# Reading an antibody interface on ribosomal protein bS6

## The target and its site

What is the target? It is bS6, a protein of the small ribosomal subunit, here from an unclassified Hydrogenobaculum; the sequence may cover only one domain of it.

Target sequence: MSSKHYRAQRMYESVVVFKPTLTEDEYNTKLNEVKDFIAKKGGNIVHEEDWGTKNLAYKISGFGHGRYHFFKIFSTNPQLPNDLDFYYKINEDVIRWLNILSKETNEEKVSQ

What is the binder? It is an antibody Fv, a heavy-chain variable domain paired with a light-chain one. Residues are numbered sequentially along each chain as shown.

Starting heavy and light chains: VH: QVQLQQSGPGLVKPSGTLSLTCAVSGASISSIKLLSWVRQSPGRGLEWIGGIFNGGSIHYSPSLKSRVTMSVDQPKNQFSLHLTSVTAADTAVYYCARFGPSDSYWGQGTLVTVSS VL: DIQLTQSPSSLSVSVGDRVTITCRASQAISSFVAWYQQKPGKAPKLLLYAANSLGSGVPSRFSGSGSGTDFTLTISSLQPEDFATYYCQHFNYISFFGGGTKVEIK

Backbone model:
């Protein structure tokens, strides 16, 4: 109970790499599905960047390149990175990802 | 679309080994992130047996882990279930399944009866 | 181990009724919870994923809610095709199903 104050507002950064075989329309559809999942898990996307197609240092699932996307996500849900990690792990359109905690406050900023 | 087709014997003797195979079509098994076996006893609910994650990590139901193994045969595009030391309590419909983040595909089910 | 307890185990209901089925975890779990519909002789069909997201092609009369230990499936107005057995599943590296809820015609 006393630790609830510690779980207030956090900023996460999420990099996701999609398989390069998606058409632009398919890519946008799959990206929107990821955004919807983030929102339903209590994430607020405050910034995103399309990093485009980049070569990979080694092949992943038979691919030598992938389509990178970046999110900055504010959330009070401390399970968000674990949920998103598992979502990416079982998502067959995703070939690589990384989720990290980049900022944490000890005060709740729910209305921000 | 990914399709899952099951094969294996429908009758197993007590103390024997239940063995089932699930053939994947419509995709390479190496592109699928999570493959599982699930069973359903007559008049009972669903019971998860285990799952194989992409990259080969395999996780089993704690209640079955001492008797179960699962494996992938990439050249044949198949994955398999082996359950040892079976009793009548293992009589069930067995399903293979592919679980995605927003959908699932299931085999047709195989009734396996454990009987003398 | 996590245990999922569904209630009720069965319902007798009429077309048009609002149906509520609960799934309670023995300890707090992630909201990566799925709901399935199963008709006799068929494999389960996904209805909801991530606690409250509709699966592909699933009618909007189905909805889900919950977090922590308590999760709910609601059918806002039961249709004849909705008589079936419903299961919840917690989905992680190890997975568990609830015991099922049979929804029958009154």
């Amino acid at each position: 109970m006393s630790s609830k104050h510690y779980r207030a507002q956090r900023m996460y950064e999420s990099v996701v790499v999609f398989k390069p075989t998606l058409t632009e329309d398919e890519y946008n559809t799959k990206l929107n599905e990821v955004k919807d999942f983030i929102a339903k898990k209590g994430g607020n996307i405050v910034h995103e960047e399309d990093w485009g197609t980049k070569n990979l240092a080694y092949k992943i699932s038979g691919f030598g390149h992938g389509r990178y996307h970046f999110f900055k996500i504010f959330s009070t849900n401390p399970q968000l990175p674990n949920d998103l990690d598992f979502y990416y792990k079982i998502n067959e359109d995703v070939i690589r990802w990384l989720n990290i905690l980049s900022k944490e406050t000890n005060e709740e900023k729910v209305s921000q | 679309q990914v399709q899952l087709q099951q094969s294996g014997p429908g009758l197993v003797k007590p103390s024997g080994t239940l063995s089932l195979t699930c053939a994947v079509s419509g995709a390479s098994i190496s592109s699928i992130k999570l493959l599982s076996w699930v069973r359903q006893s007559p008049g009972r609910g669903l019971e998860w047996i285990g799952g194989i994650f992409n990259g080969g990590s395999i996780h089993y139901s704690p209640s079955l882990k001492s008797r179960v193994t699962m494996s992938v045969d990439q050249p044949k595009n198949q994955f398999s279930l082996h359950l040892t030391s079976v009793t009548a309590a293992d009589t069930a419909v067995y399903y293979c399944a592919r679980f995605g983040p927003s959908d699932s595909y299931w085999g047709q089910g195989t009734l396996v009866t454990v009987s003398s | 181990d996590i245990q999922l307890t569904q209630s009720p185990s069965s319902l007798s209901v009429s077309v048009g009724d609002r149906v509520t089925i609960t799934c309670r975890a023995s300890q707090a779990i992630s909201s990566f919870v799925a709901w399935y519909q199963q008709k006799p002789g068929k494999a389960p069909k996904l209805l909801l994923y991530a606690a409250n997201s509709l699966g592909s092609g699933v009618p909007s009369r189905f909805s889900g809610s919950g977090s922590g230990t308590d999760f709910t499936l609601t059918i806002s107005s039961l249709q004849p095709e909705d008589f079936a057995t419903y299961y919840c599943q917690h989905f992680n590296y190890i997975s568990f199903f609830g015991g099922g809820t049979k929804v029958e015609i009154k």

Where does the antibody sit? It covers two helical stretches of the target and the loop that follows the second. Phe37, Lys40 and Lys41 lie on one helix; Asp83, Phe86, Tyr87, Lys89 and Ile90 lie on the other; Asn91, Glu92 and Val94 are in the loop. The site is therefore a greasy, aromatic patch with lysines around it and an acidic residue at one end. The light chain mostly faces the patch, while the heavy chain reaches Ile90 and the loop.

How far can the results be trusted? All structures and scores here are computed by a prediction model, and no experiment has confirmed any of them.

## Light-chain loops over the aromatic patch

What happens when light-chain Ser31→Phe in CDR-L1 and light-chain Tyr93→Leu in CDR-L3 are made together? Ser31 lies against target Lys41 and bonds to it through its own backbone, while Tyr93 rests on target Phe86 and Lys89. The variant scores far below the starting design, which stays the current lead. The model finds no reliable placement for either new residue. A bulky Phe may fit poorly where a small Ser sat, but the pair cannot be separated.

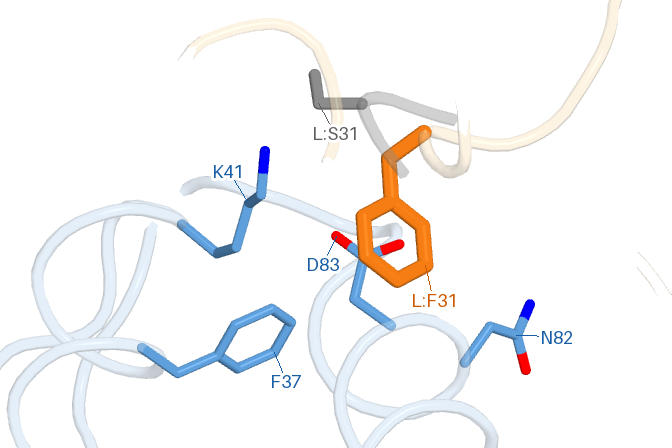
Light-chain Ser31→Phe near target Phe37, Lys41, Asn82 and Asp83, with the old side chain in gray, the new one in orange and the target's residues in blue. Here and below, any dashes link polar atoms that lie close in one sampled model; the text counts only contacts that most of the models share.

What does light-chain Phe32→Trp do in CDR-L1? Phe32 sits at the middle of the patch, against target Phe37, Phe86 and Ile90. This variant scores above the starting design and becomes the current lead. Trp32 keeps all three contacts and adds target Tyr87. Elsewhere, the backbone of light-chain Asn52 now bonds to Lys40, while light-chain Tyr93 loses its contacts with Phe86 and Lys89. A larger aromatic ring probably covers more of this greasy surface.

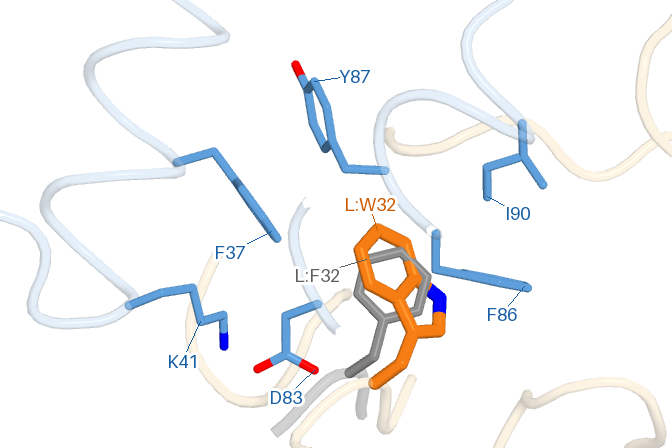
Light-chain Phe32→Trp near target Phe37, Lys41, Asp83, Phe86, Tyr87 and Ile90.

Does light-chain Ser53→Phe in CDR-L2 change the picture? In the current lead, Ser53 only grazes target Phe37 and Lys40. The score comes out level, so the replacement is not carried forward. Phe53 does lie firmly against Phe37, Lys40 and Lys41, yet this extra contact brings no predicted gain, and the contacts do not show why.

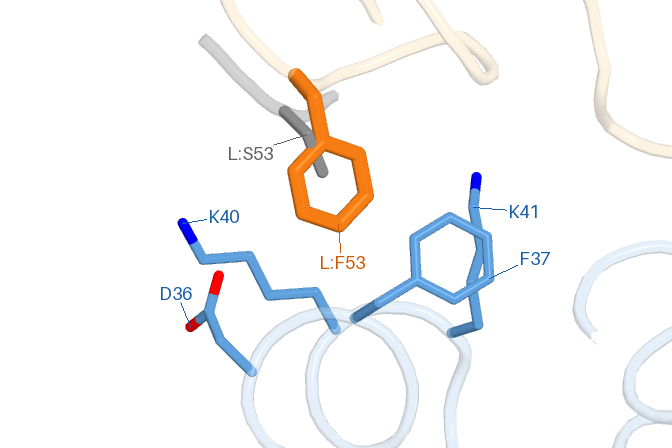
Light-chain Ser53→Phe near target Asp36, Phe37, Lys40 and Lys41.

And light-chain Ser30→Tyr, in CDR-L1? Ser30 is at the margin, with slight contact to target Gln79 and Asp83. Again the variant scores about the same as the current lead, which is kept. Tyr30 rests on Gln79 and Asn82. These are polar neighbors, so an aromatic ring may have little to gain from them.

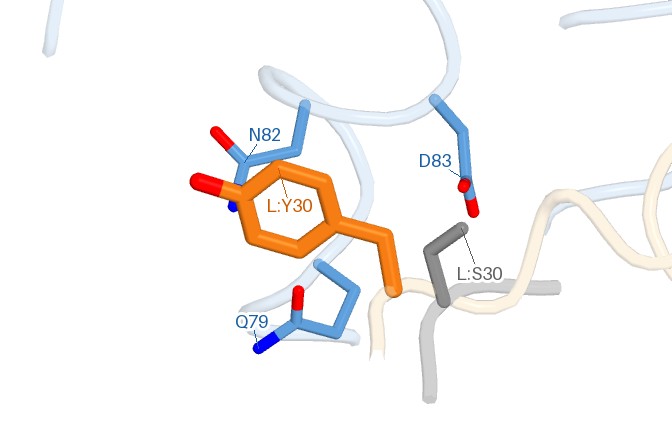
Light-chain Ser30→Tyr near target Gln79, Asn82 and Asp83.

## Both chains, from the helices to the loop

What if heavy-chain Phe53→Ile in CDR-H2 is joined by heavy-chain Gly100→His in CDR-H3? Phe53 packs against target Phe86 and Lys89; Gly100 has only slight contact with Ile90. Together they score level with the current lead, which does not change. Ile53 holds no steady contact, whereas His100 lies against Asn91 and Glu92, and its side chain hydrogen-bonds to the backbone of Glu92. Contacts lost at one position may be offset by those gained at the other, though neither replacement is tested alone.

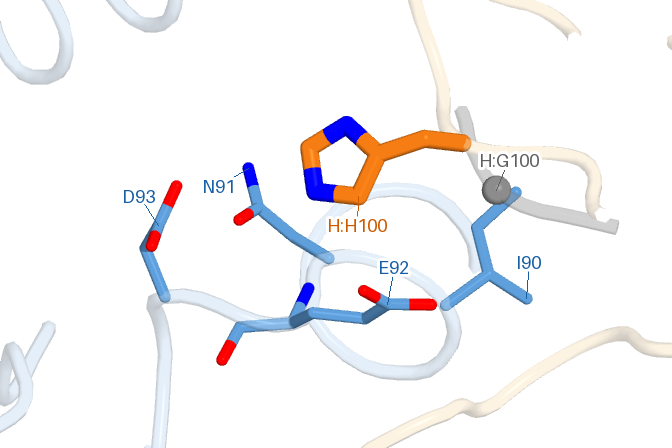
Heavy-chain Gly100→His near target Ile90, Asn91, Glu92 and Asp93.

How does the interface take light-chain Tyr49→Glu, a framework change, together with light-chain Ser53→Lys in CDR-L2? Tyr49 packs on target Phe37 and Tyr87, and Ser53 grazes Phe37 and Lys40. The score falls far below that of the current lead, which stays in place. Neither new side chain is placed with confidence. Swapping an aromatic residue for a charged one beside Phe37 is a likely cost, but the share owed to Lys53 is unknown.

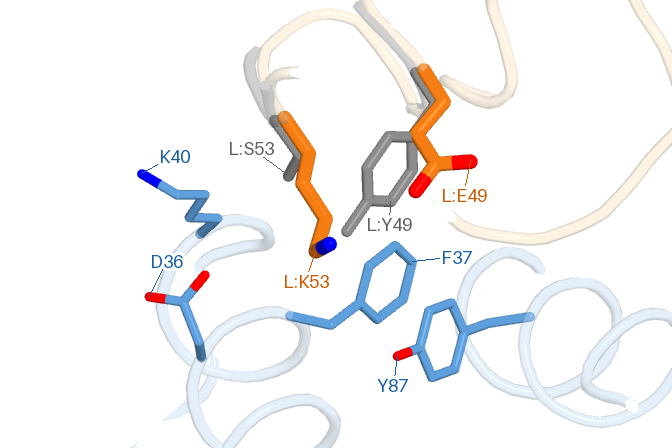
Light-chain Ser53→Lys and Tyr49→Glu near target Asp36, Phe37, Lys40 and Tyr87.

What if light-chain position 30 loses its side chain, with Ser30→Gly? The Ser there touches target Gln79 and Asp83 only lightly. This variant and the current lead score about the same, and the lead is retained. Gly30 makes no steady contact, and the backbone bond from light-chain Asn52 to Lys40 disappears as well. Ser30 probably contributes little, which agrees with the result for Tyr at the same position.

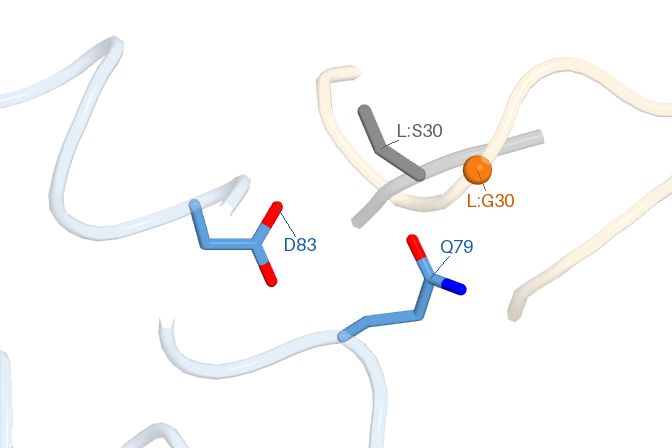
Light-chain Ser30→Gly near target Gln79 and Asp83.

Is one positive charge as good as another in heavy-chain Arg98→Lys? Arg98, in CDR-H3, forms a salt bridge with target Glu92. The variant scores below the current lead, so Arg98 remains. Lys98 still forms the salt bridge, so the listed contacts do not explain the drop. Arg has the larger charged group, which may suit Glu92 better.

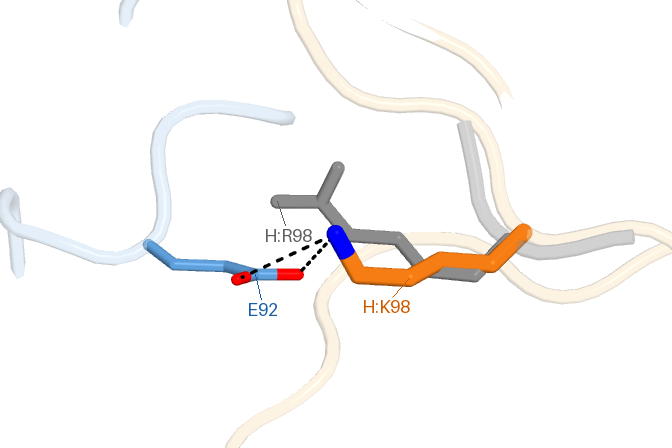
Heavy-chain Arg98→Lys near target Glu92.

## The center of the patch and the heavy-chain loops

Can a flexible, non-aromatic side chain stand in at the center, as in light-chain Trp32→Met? Trp32 packs on target Phe37, Phe86, Tyr87 and Ile90. With Met the score is below the current lead, and Trp32 stays. Met32 keeps only Phe37. Some neighbors make new contacts, with light-chain Tyr93 touching Phe86 and heavy-chain Phe53 touching Ile90, but they do not make up the difference. The likely loss is the broad aromatic surface.

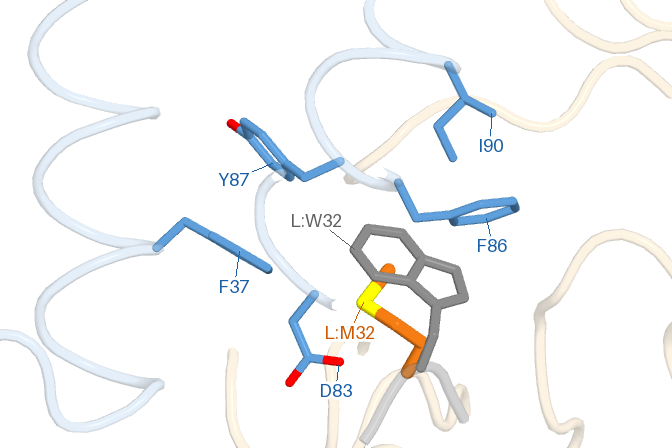
Light-chain Trp32→Met near target Phe37, Asp83, Phe86, Tyr87 and Ile90.

Would a branched side chain do the job, as in light-chain Trp32→Ile? The residue replaced is the same Trp, with the same four target contacts. This variant too scores below the current lead, which carries on unchanged. Ile32 touches Phe37, Asp83 and Phe86 but not Tyr87 or Ile90. Being greasy does not seem to be enough here; size and aromaticity probably matter as well.

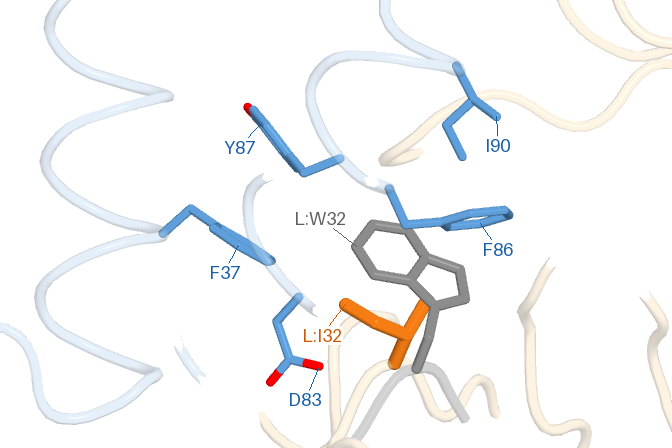
Light-chain Trp32→Ile near target Phe37, Asp83, Phe86, Tyr87 and Ile90.

What do heavy-chain Leu34→Phe and heavy-chain Arg98→Lys do as a pair? Leu34, in CDR-H1, packs on target Ile90, and Arg98 forms its salt bridge with Glu92. The pair scores below the current lead, which is kept. Lys98 retains the salt bridge, but Phe34 has no steady contact with the target, although heavy-chain Phe53 now reaches Ile90. Lys98 alone already lowers the score, so the effect of Phe34 stays open.

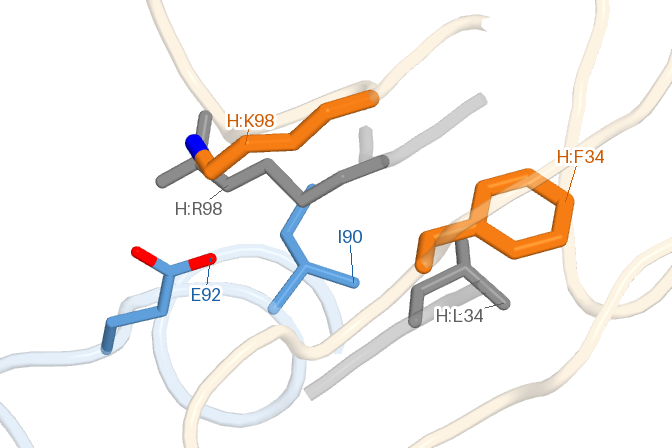
Heavy-chain Arg98→Lys and Leu34→Phe near target Ile90 and Glu92.

What if the charge goes altogether, with heavy-chain Arg98→Asn? The salt bridge between Arg98 and target Glu92 is what is at stake. Far below the current lead is where this variant scores, and Arg98 stays. Asn98 makes no steady contact with the target. An uncharged side chain cannot form a salt bridge with Glu92, which is the probable reason for the fall.

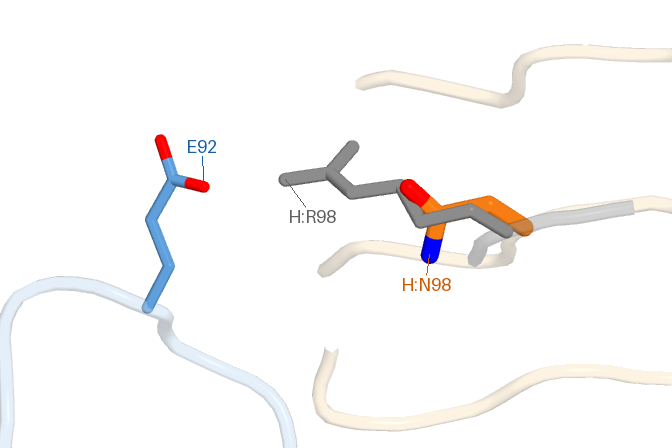
Heavy-chain Arg98→Asn near target Glu92.

How do heavy-chain Lys33→Tyr in CDR-H1 and heavy-chain Gly100→Leu in CDR-H3 fare together? Lys33 packs on target Ile90, Asn91 and Glu92, its backbone bonds to Glu92, and its side chain bonds to the backbone of Val94. Gly100 has only slight contact with Ile90. The variant scores far below the current lead, and both original residues remain. Neither replacement gets a trustworthy placement. Losing the positive charge of Lys33 near Glu92 may hurt, but the pair leaves the blame unassigned.

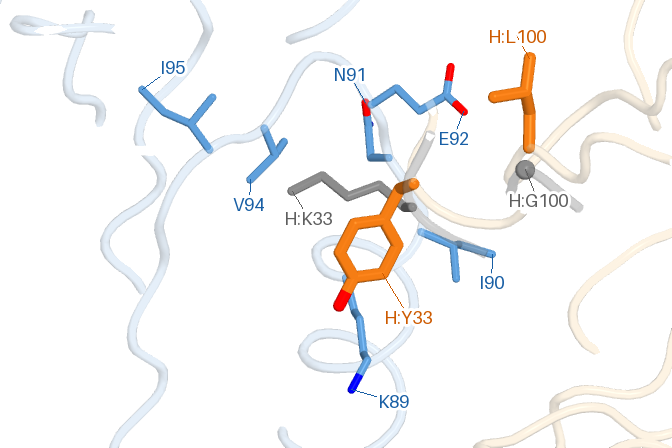
Heavy-chain Lys33→Tyr and Gly100→Leu near target Lys89, Ile90, Asn91, Glu92, Val94 and Ile95.

## CDR-L3, CDR-H2 and the light-chain framework

What does light-chain Asn92→Gly do in CDR-L3? Asn92 has only a faint contact with target Phe86. The variant scores above the current lead and replaces it, so Gly92 now joins Trp32. The contact at position 92 is as faint as before, but the side chain of light-chain Trp32 gains a hydrogen bond to the backbone of Asp83. The smaller Gly may let its surroundings settle differently, though the contacts do not prove it.

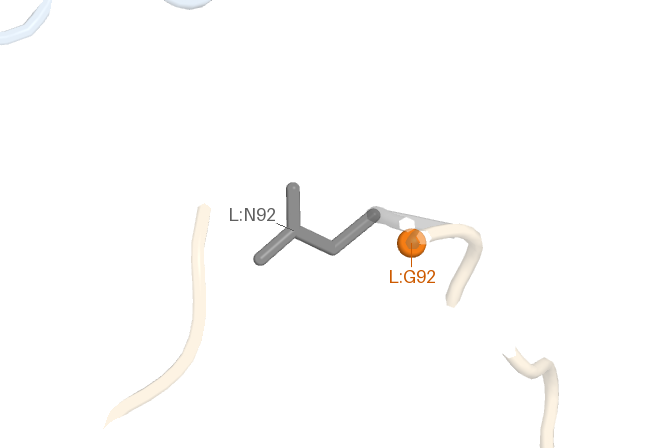
Light-chain Asn92→Gly, with no target residue close enough to be drawn.

What about heavy-chain Phe53→Glu in CDR-H2 with heavy-chain Arg98→Asn in CDR-H3? Phe53 packs on target Phe86 and Lys89, and Arg98 holds the salt bridge to Glu92. The result lies far below the current lead, which is unchanged. Glu53 does form a salt bridge with Lys89, as opposite charges can, but Asn98 has no steady contact and heavy-chain Ile32 loses Glu92. Since Asn98 alone also scores far below its lead, Glu53 cannot be judged from this pair.

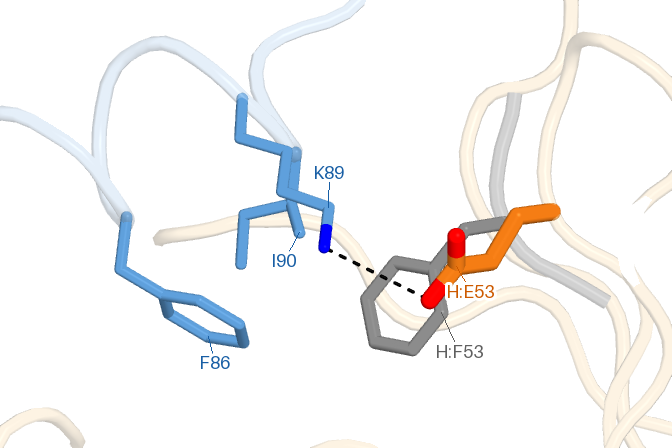
Heavy-chain Phe53→Glu near target Phe86, Lys89 and Ile90.

Can light-chain position 49 carry a positive charge, as in Tyr49→Arg? This framework Tyr packs on target Phe37. The variant scores far below the current lead, and Tyr49 is kept. Arg49 finds no steady contact, and light-chain Asn52 loses its hydrogen bond to Lys41, even as light-chain Ser31 gains one to Asp83. The missing aromatic contact with Phe37 is a likely cause.

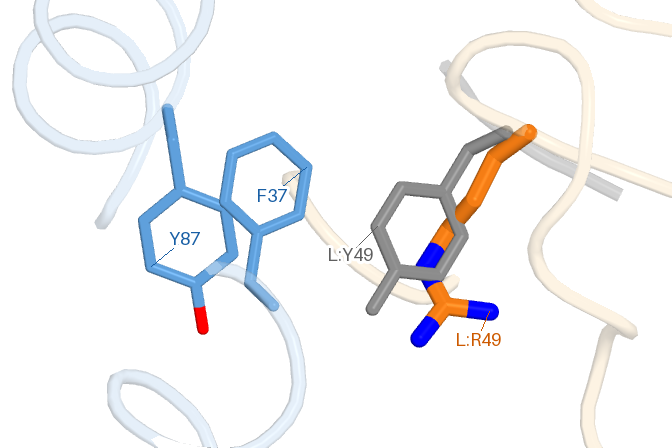
Light-chain Tyr49→Arg near target Phe37 and Tyr87.

What do light-chain Phe91→Leu and light-chain Tyr93→Asp do together in CDR-L3? Phe91 packs on target Phe86, while Tyr93 only brushes Lys89. The pair scores above the current lead and takes its place. Leu91 still packs on Phe86, and Asp93 forms a salt bridge with Lys89. Matching a negative charge to that lysine probably helps, but neither replacement is isolated.

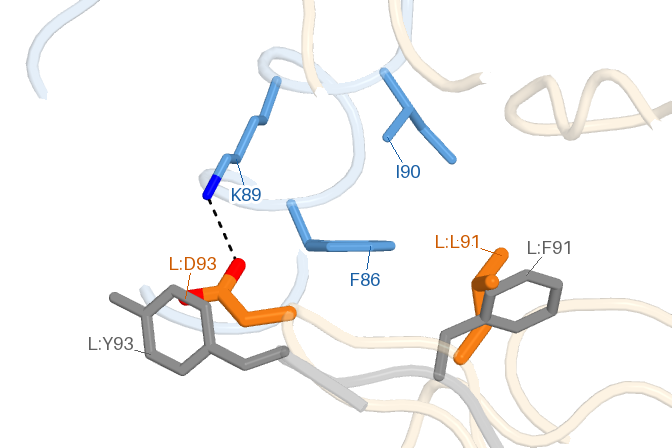
Light-chain Phe91→Leu and Tyr93→Asp near target Phe86, Lys89 and Ile90.

Which design stands at the end? The best is this last lead, with light-chain Trp32, Leu91, Gly92 and Asp93 on an unchanged heavy chain. It scores far above the starting design, and its predicted interface is confident.

Best heavy and light chains: VH: QVQLQQSGPGLVKPSGTLSLTCAVSGASISSIKLLSWVRQSPGRGLEWIGGIFNGGSIHYSPSLKSRVTMSVDQPKNQFSLHLTSVTAADTAVYYCARFGPSDSYWGQGTLVTVSS VL: DIQLTQSPSSLSVSVGDRVTITCRASQAISSWVAWYQQKPGKAPKLLLYAANSLGSGVPSRFSGSGSGTDFTLTISSLQPEDFATYYCQHLGDISFFGGGTKVEIK

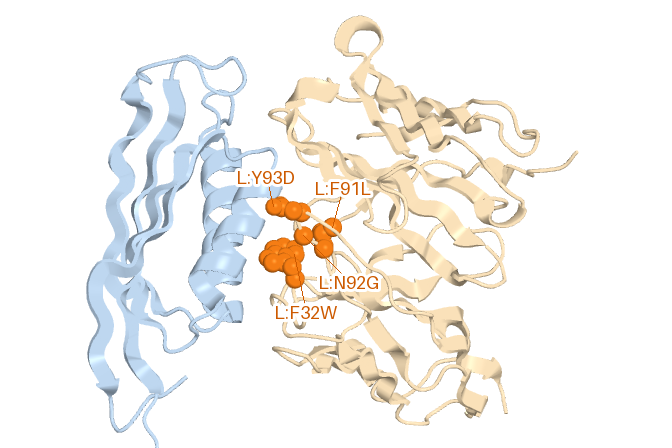
The whole final complex, with the target in pale blue, the binder in pale orange and the side chains that differ from the start as orange spheres.

## What this target wants from a binder

What belongs on the aromatic patch? The predictions favor a large aromatic residue at light-chain position 32, where Trp scores above Phe, and Met and Ile score below Trp. They also favor keeping Tyr at light-chain position 49, beside Phe37: Arg alone scores far below it, and so does Glu, though only in a pair.

What belongs at the acidic end? Heavy-chain Arg98 is the clearest need, facing Glu92. Lys is a weaker substitute, and Asn costs far more. Heavy-chain Lys33 also looks worth keeping, although its only replacement comes as part of a pair.

What suits Lys89? An acidic residue at light-chain position 93 looks promising, with Leu at 91 still covering Phe86, but those two are tested only together. Gly at light-chain position 92 is favored for reasons the contacts leave unclear.

Where is there freedom, and what should be avoided? Light-chain position 30 tolerates Gly or Tyr, and light-chain position 53 accepts Phe, without a predicted gain, so added contact at the margin is no promise of a better score. The predictions advise against removing the charge at heavy-chain position 98, trading the aromatic residue at light-chain position 49 for a charged one, or shrinking the side chain at light-chain position 32.